Researcher: The target is a Staphylococcus pyridoxal phosphate-dependent enzyme of the aminotransferase class I/II fold, possibly just one domain of it. The site is mostly helical, with some loop and strand, and we are comparing variants of a 72-residue minibinder.

Target sequence: MKVVRKRDDLRSALHTNTKRLREKLKANGIEVLKDSTTHILPVIIGDSQKCKEAAKMLFETFNIYVQAINAPTVKKGTERFRINVTPNHTAEQIDLLVSSIVFVFDQLNIKRSVLVK

Starting binder: SQEEMERAFANRVIRNFGRLFEKRAAEIRASAKSPRAARREIKKFKRKARALMREFRKNEKAFYELMLPMNQ

The predicted pose of the binder on its target:
């Protein structure tokens, strides 16, 4: 009984965290592929050089590791990060991750669909 | 102590921003169309970097703890 309820709580927390990250990235004009079956979010960069540079900047500056996936593993023009979400991530941690990714996108001139004011 | 580790991590991130700033400023100067354009881009970078650093300072514990799960 405790094991079953604990597993359901973790699944619920994982869904909540995944949703927060996806929604926050989308609100910042960052494309995330739809994948309702995993806690791994594919964040589209669209350029192999920029994808490598973005992952490098996240790691070297923020100590944030994301897996960069480039051609030929994925189609050219669909290069992406894979971001792992866990049940233990807090809302604050997700917000900090989003802020870091947005910063990196802007520094590397990676396209975002948000209207500039 | 835990607080010492959180502070040391935050200080490392700040040093990393310093190195990033030097690299980005040099890259911007090398590729800018004019010295005026370079100054605008560098100022924009500094503003965004400072805003992000304020976020990290307010949340040093959360940011430090974000790194713990990824390193296991």
């Amino acid at each position: 009984m405790k094991v079953v309820r604990k597993r359901d709580d973790l699944r619920s927390a994982l869904h909540t965290n995944t949703k927060r990250l996806r929604e926050k990235l989308k609100a910042n004009g960052i494309e995330v592929l739809k994948d309702s079956t995993t806690h791994i979010l594919p964040v589209i960069i669209g350029d192999s050089q920029k994808c490598k540079e973005a992952a490098k900047m996240l790691f070297e500056t923020f100590n944030i590791y994301v897996q960069a996936i480039n051609a030929p593993t994925v189609k050219k023009g669909t290069e992406r990060f894979r971001i792992n979400v866990t049940p233990n991530h807090t809302a604050e941690q997700i917000d900090l991750l989003v802020s870091s990714i947005v910063f990196v996108f802007d520094q590397l001139n990676i396209k975002r669909s948000v209207l500039v004011k | 102590s835990q607080e010492e580790m959180e502070r040391a991590f935050a200080n490392r991130v700040i040093r990393n921003f310093g190195r990033l700033f030097e690299k980005r400023a040099a890259e911007i100067r090398a590729s800018a169309k004019s010295p005026r354009a370079a100054r605008r881009e560098i100022k924009k970078f500094k503003r965004k970097a400072r805003a992000l650093m304020r976020e990290f300072r307010k949340n040093e514990k959360a940011f430090y703890e974000l790194m713990l799960p990824m390193n296991q």

Modeller: Every verdict on binding here comes from a prediction, as does every structure, and none is measured.

Researcher: One mutant changes binder asparagine 16 to glutamine, arginine 24 to glutamate and methionine 67 to leucine. Asn16 hydrogen-bonds to the target backbone at Glu60 and Thr61, Arg24 does so at Gln107, and Met67 rests on target Asn63 and Ile64. Do these edits cost us any binding?

Modeller: Yes, predicted binding falls, so the start remains the reference, our best design so far. The mutant cannot be placed reliably on the target, and no single edit can be blamed.

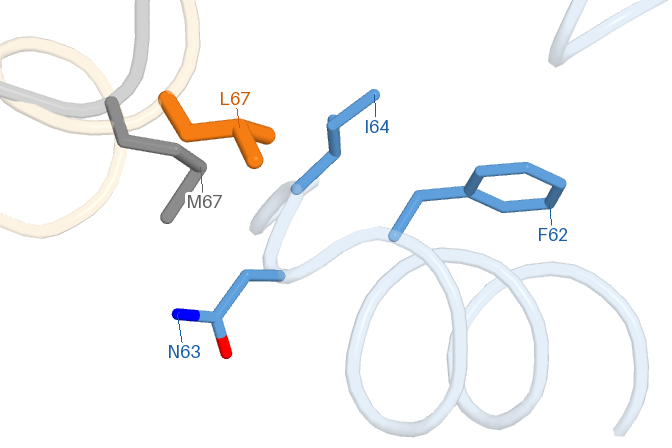
Methionine 67 to leucine near target Phe62, Asn63 and Ile64, with the old side chain gray, the new one orange and target residues blue. Here and below, any dashes link polar atoms that lie close in one sampled model; only those that persist from model to model count as bonds in the text.

Researcher: In the binder's first helix, Phe17 lies against target Thr61, Phe62 and Phe103. Is phenylalanine 17 to methionine bad news for binding?

Modeller: No, the prediction is good news, and this becomes the reference. Methionine meets the same residues, so a flexible hydrophobic chain may fit this aromatic patch better than a rigid ring.

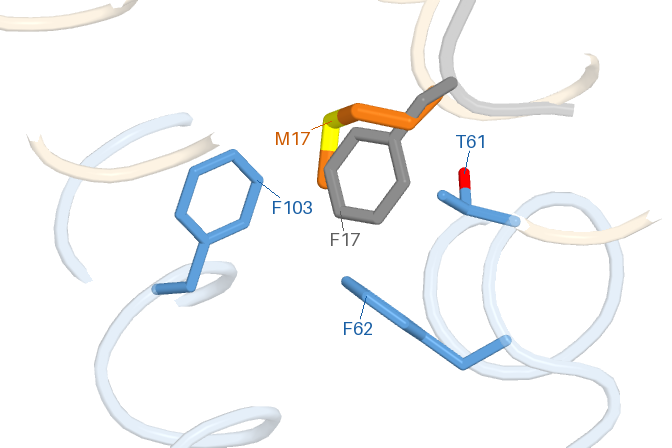
Phenylalanine 17 to methionine, with target Thr61, Phe62 and Phe103.

Researcher: The binder's last residue only grazes target Asn84. What's the binding outcome of glutamine 72 to serine?

Modeller: No meaningful shift is predicted, and the reference stays. Serine finds no lasting partner, which suggests this tip contributes little.

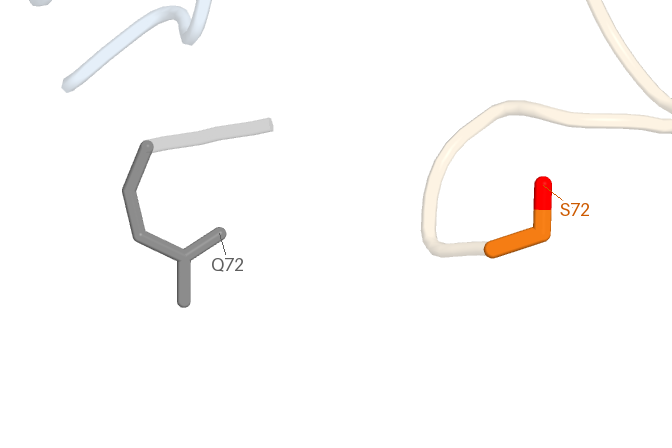
Glutamine 72 to serine, with the old binder overlaid on the new pose and no target residue near enough to draw.

Researcher: Binder Phe21, in the first helix, has no consistent contact with the target. Does phenylalanine 21 to valine bind more tightly or more loosely than the reference?

Modeller: Far more tightly, by prediction, and we carry it forward. Val21 reaches target Phe103, while binder Leu20 and Arg24 settle against target Gln107, though binder Asn16 loses some contact. Removing the bulky ring may let this end of the helix sit closer.

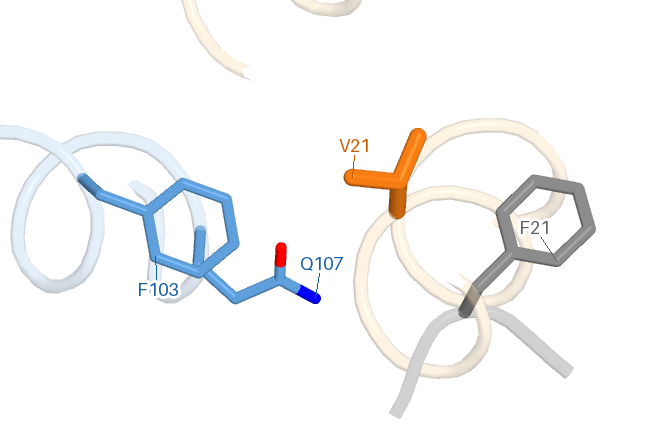
Phenylalanine 21 to valine, with target Phe103 and Gln107.

Researcher: Lys48, in the binder's second helix, now sits near target Arg112, another positive charge. Does lysine 48 to glutamine cost us anything?

Modeller: Yes, a great deal of predicted binding, so lysine stays. Glutamine touches target Phe103 and hydrogen-bonds to target Gln107, but binder Leu20 loses its hold on that same Gln107 and on target Thr61. The new bond may come at the expense of a better arrangement.

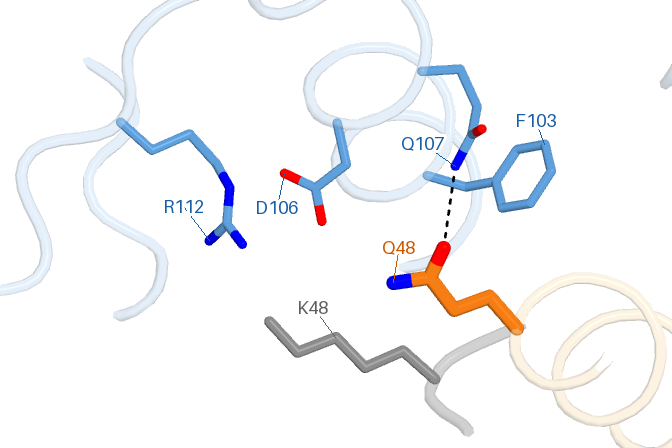
Lysine 48 to glutamine, with target Phe103, Asp106, Gln107 and Arg112.

Researcher: Binder Met17 leans on target Phe62 and Phe103. Is methionine 17 to glutamate bad news?

Modeller: Yes, very bad news for computed binding, and we keep methionine. No trustworthy bound arrangement emerges. Burying a carboxylate against aromatic rings would strip away its water without supplying a partner, which is the likely trouble.

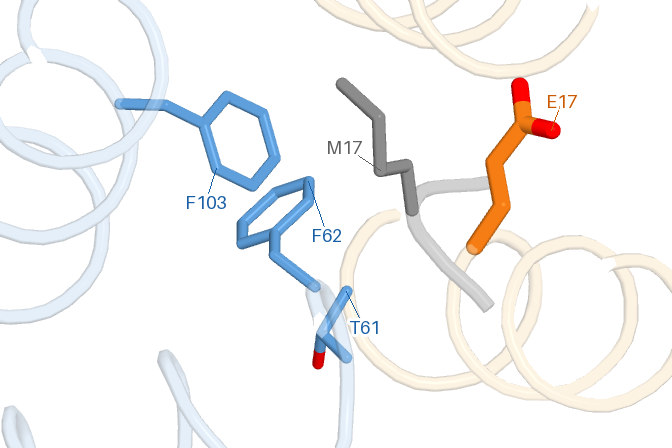
Methionine 17 to glutamate, with target Thr61, Phe62 and Phe103.

Researcher: Pro69, in the binder's third helix, makes no sustained target contact. What comes of proline 69 to serine?

Modeller: A predicted improvement, and a new reference. Serine hydrogen-bonds to target His89. Binder Met70 gains contact with target Ile64 and a backbone-to-backbone hydrogen bond with target Tyr65, and binder Leu66 reaches target Leu96. Removing proline's constraint plausibly lets the whole segment fit better.

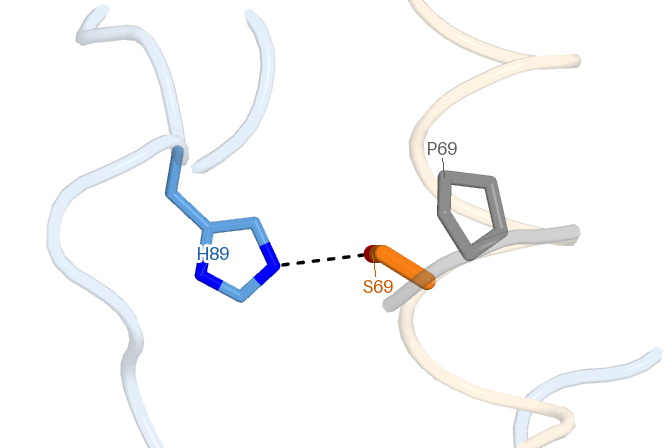
Proline 69 to serine, with target His89.

Researcher: Binder Phe63 rests against target Phe62. Is binding tighter or looser with phenylalanine 63 to serine?

Modeller: Neither; it is expected to bind about as well, and the reference stands. Serine merely brushes target Leu96, while binder Leu52 picks up target Phe62, perhaps making up for the missing ring.

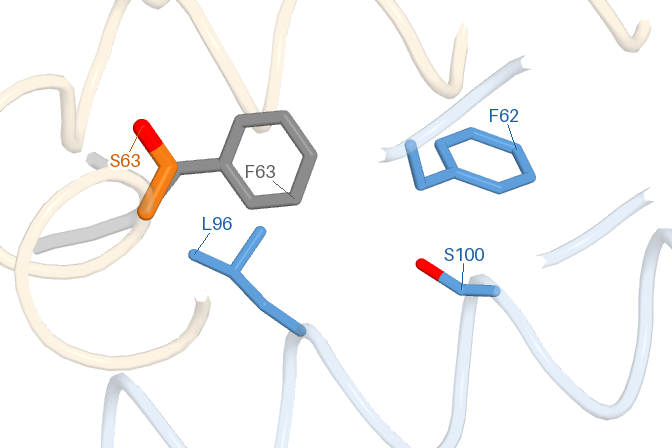
Phenylalanine 63 to serine, with target Phe62, Leu96 and Ser100.

Researcher: In the binder's third helix, Ala62 touches target Glu92. Is there a cost to changing alanine 62 to threonine?

Modeller: Yes, modelled binding weakens, so alanine stays. Threonine adds contact with target Gln93 and Leu96, yet binder Leu20 comes away from target Thr61 and Gln107. Extra bulk here may tilt the binder and disturb a distant part of the interface.

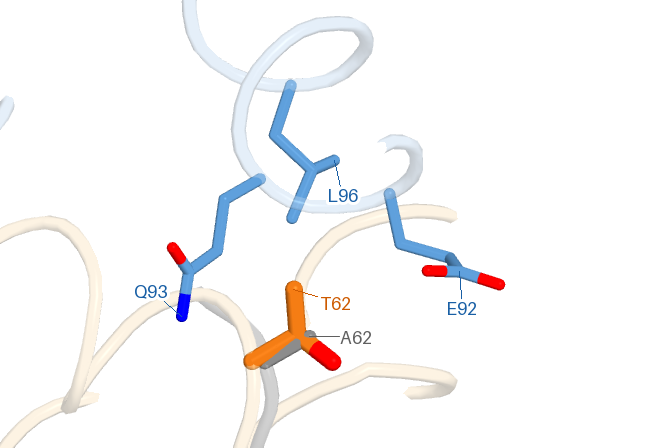
Alanine 62 to threonine, with target Glu92, Gln93 and Leu96.

Researcher: Binder Ser69 has that hydrogen bond to target His89. Is serine 69 to aspartate bad news?

Modeller: Yes, predicted binding drops, and serine is retained. Aspartate still bonds to the histidine and also presses against it, but binder Leu20 again loses target Thr61 and Gln107. The local contacts don't explain the drop; a shift in overall seating might.

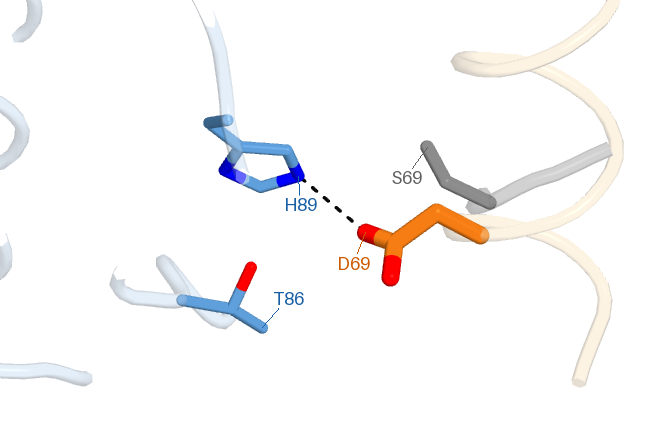
Serine 69 to aspartate, with target Thr86 and His89.

Researcher: Binder Asn16 touches target Thr61, binder Met17 meets target Phe62 and Phe103, and binder Met70 contacts target Ile64 and the Tyr65 backbone. What's the outcome of combining asparagine 16 to glutamine, methionine 17 to phenylalanine and methionine 70 to phenylalanine?

Modeller: A reduction in predicted binding, so none is kept. Binder Phe70 spreads across target Ile64, Val66, Ile83, His89 and Leu97 but lacks the backbone bond. Gln16 only skims the target, Phe17 adds target Thr61, and binder Val21 loses target Phe103. Broader contact at one position does not ensure a better interface, though the edits' separate effects are unknown.

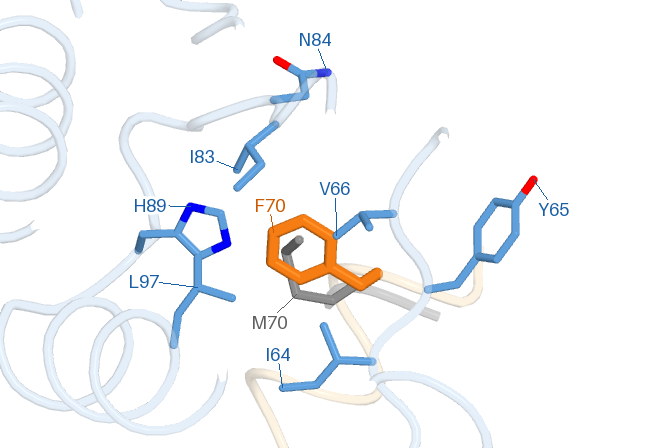
Methionine 70 to phenylalanine, with target residues including Ile64, Tyr65, Ile83, His89 and Leu97.

Researcher: Binder Leu20 contacts target Met57, Thr61, Phe103 and Gln107, with a backbone hydrogen bond to the last. Binder Phe45 lies on target Asp106 and Gln107, and binder Phe63 on target Phe62. With leucine 20 to valine, phenylalanine 45 to threonine and phenylalanine 63 to leucine, is binding tighter or looser?

Modeller: Tighter than the reference in the prediction, so all three go forward. Val20 keeps target Met57, Phe103 and Gln107, without the hydrogen bond, while Thr45 and Leu63 hardly reach the target. Binder Asn16 regains its bonds to the target backbone at Glu60 and Thr61. Smaller side chains may let the first helix seat better, but the credit belongs to the set.

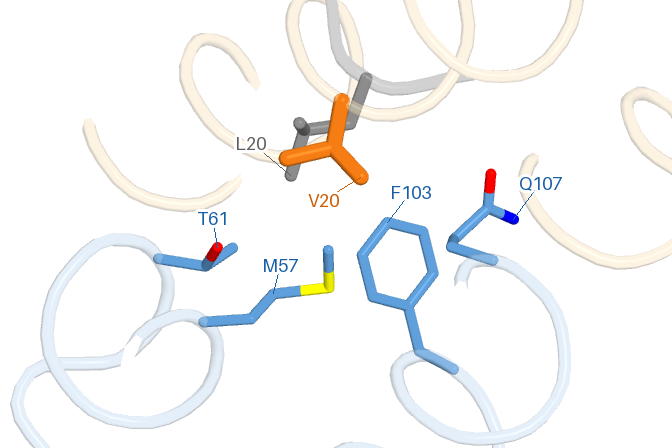
Leucine 20 to valine, with target Met57, Thr61, Phe103 and Gln107.

Researcher: Glu55, in the binder's second helix, touches target Leu96 and hydrogen-bonds to target Ser99. Does glutamate 55 to alanine cost us anything?

Modeller: No cost; predicted binding holds, and the reference is unchanged. Alanine loses the bond and scarcely reaches Leu96. That bond may be worth little more than the ones water would supply.

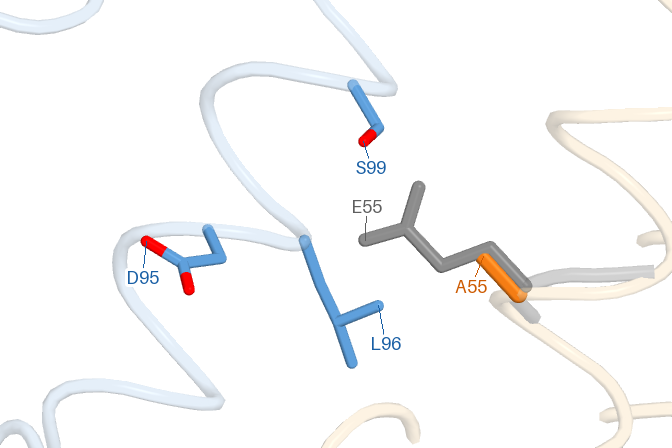
Glutamate 55 to alanine, with target Asp95, Leu96 and Ser99.

Researcher: Binder Lys44, in the same helix, has no regular partner on the target. Is lysine 44 to glutamate bad news?

Modeller: Neither good nor bad, as computed, so it is not adopted. Glutamate finds no partner either, and the charge here seems to matter little.

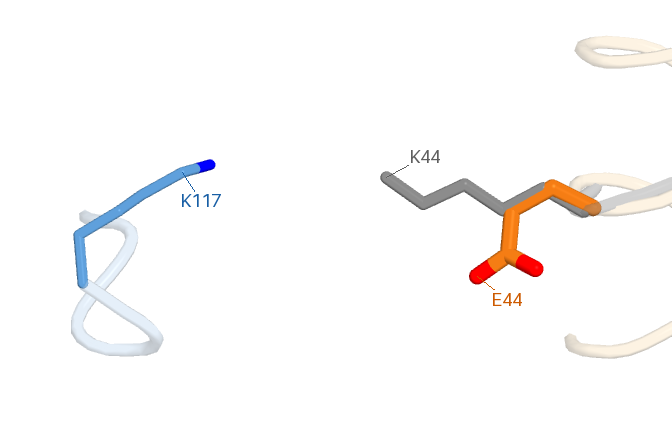
Lysine 44 to glutamate, with target Lys117.

Researcher: Binder Lys48 now lies near the like charge of target Lys117. What's the outcome of lysine 48 to leucine?

Modeller: No meaningful shift in predicted binding, and we keep the reference. Leucine rests against target Asp106. Lysine thus looks dispensable in this design, so the earlier loss may reflect glutamine's own interactions, although that mutant had a different background.

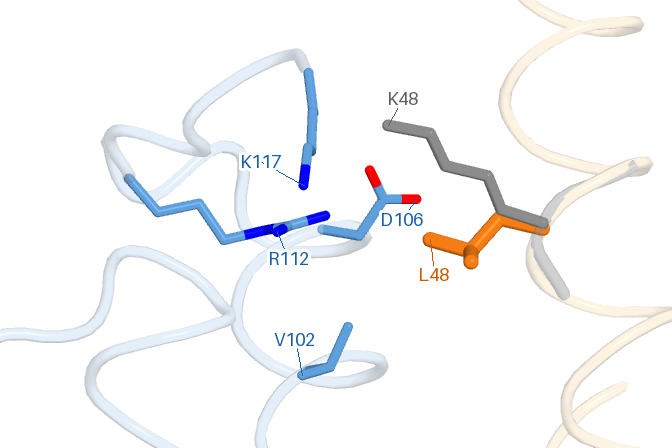
Lysine 48 to leucine, with target Val102, Asp106, Arg112 and Lys117.

Researcher: Leu66, in the binder's third helix, nestles among target Ile64, Gln93, Leu96 and Leu97. Does leucine 66 to glutamine bind more tightly or more loosely?

Modeller: More loosely, by prediction, so leucine stays. Glutamine retains only target Gln93, and the hydrogen bonds from binder Ser69 and Met70 disappear. A polar amide probably suits this greasy patch poorly, unsettling the following helical turn as well.

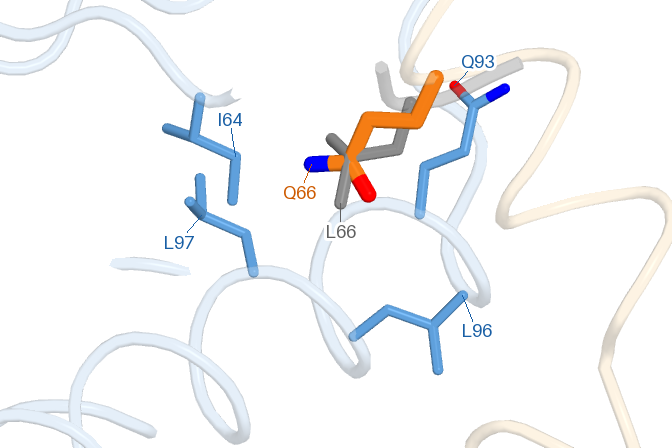
Leucine 66 to glutamine, with target Ile64, Gln93, Leu96 and Leu97.

Researcher: Phe56, in the binder's second helix, covers target Phe62, Leu96, Ser99 and Ser100. Does phenylalanine 56 to serine cost us binding?

Modeller: No, modelled binding holds, and the reference stays. Serine has no stable contact, but binder Leu52 and Leu63 meet target Phe62 and Leu96 respectively, and binder Lys48 forms a salt bridge with target Asp106. These gains may offset the lost ring.

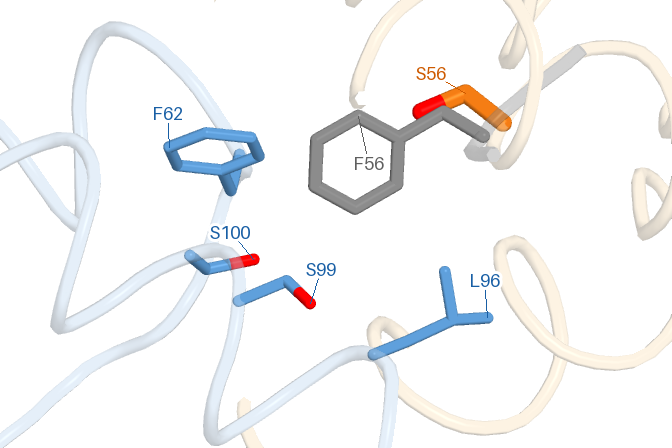
Phenylalanine 56 to serine, with target Phe62, Leu96, Ser99 and Ser100.

Researcher: Which design ranks highest overall?

Modeller: The one carrying phenylalanine 17 to methionine, leucine 20 to valine, phenylalanine 21 to valine, phenylalanine 45 to threonine, phenylalanine 63 to leucine and proline 69 to serine. It is predicted to bind far better than the start, with a confidently modelled interface.

Its sequence: SQEEMERAFANRVIRNMGRVVEKRAAEIRASAKSPRAARREIKKTKRKARALMREFRKNEKALYELMLSMNQ

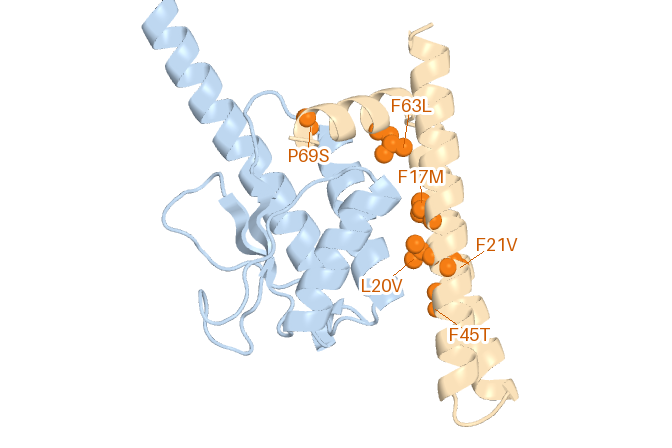
The whole final complex, with the target pale blue, the binder pale orange and side chains that differ from the start as orange spheres.

Researcher: What does this target want from a binder?

Modeller: The predictions favor modestly sized hydrophobic side chains around target Phe62 and Phe103: methionine at binder position 17 and valine at 21. Valine at 20 fits too, though it is supported only as part of a set, and binder Asn16 borders this patch with bonds to the target backbone. In the third helix, they favor leucine at 66 against target Ile64, Leu96 and Leu97, a small alanine at 62, and serine at 69 beside target His89, with the backbone of binder Met70 bonded to target Tyr65.

They disfavor glutamate at binder position 17, rings at 17 or 21, glutamine at 48 or 66, threonine at 62, and proline or aspartate at 69. Positions 44, 55, 56, 63 and 72 each tolerate the single edit tried, which need not hold if those edits are combined. Added local contact deserves caution when it comes with the first helix losing its grip on target Gln107.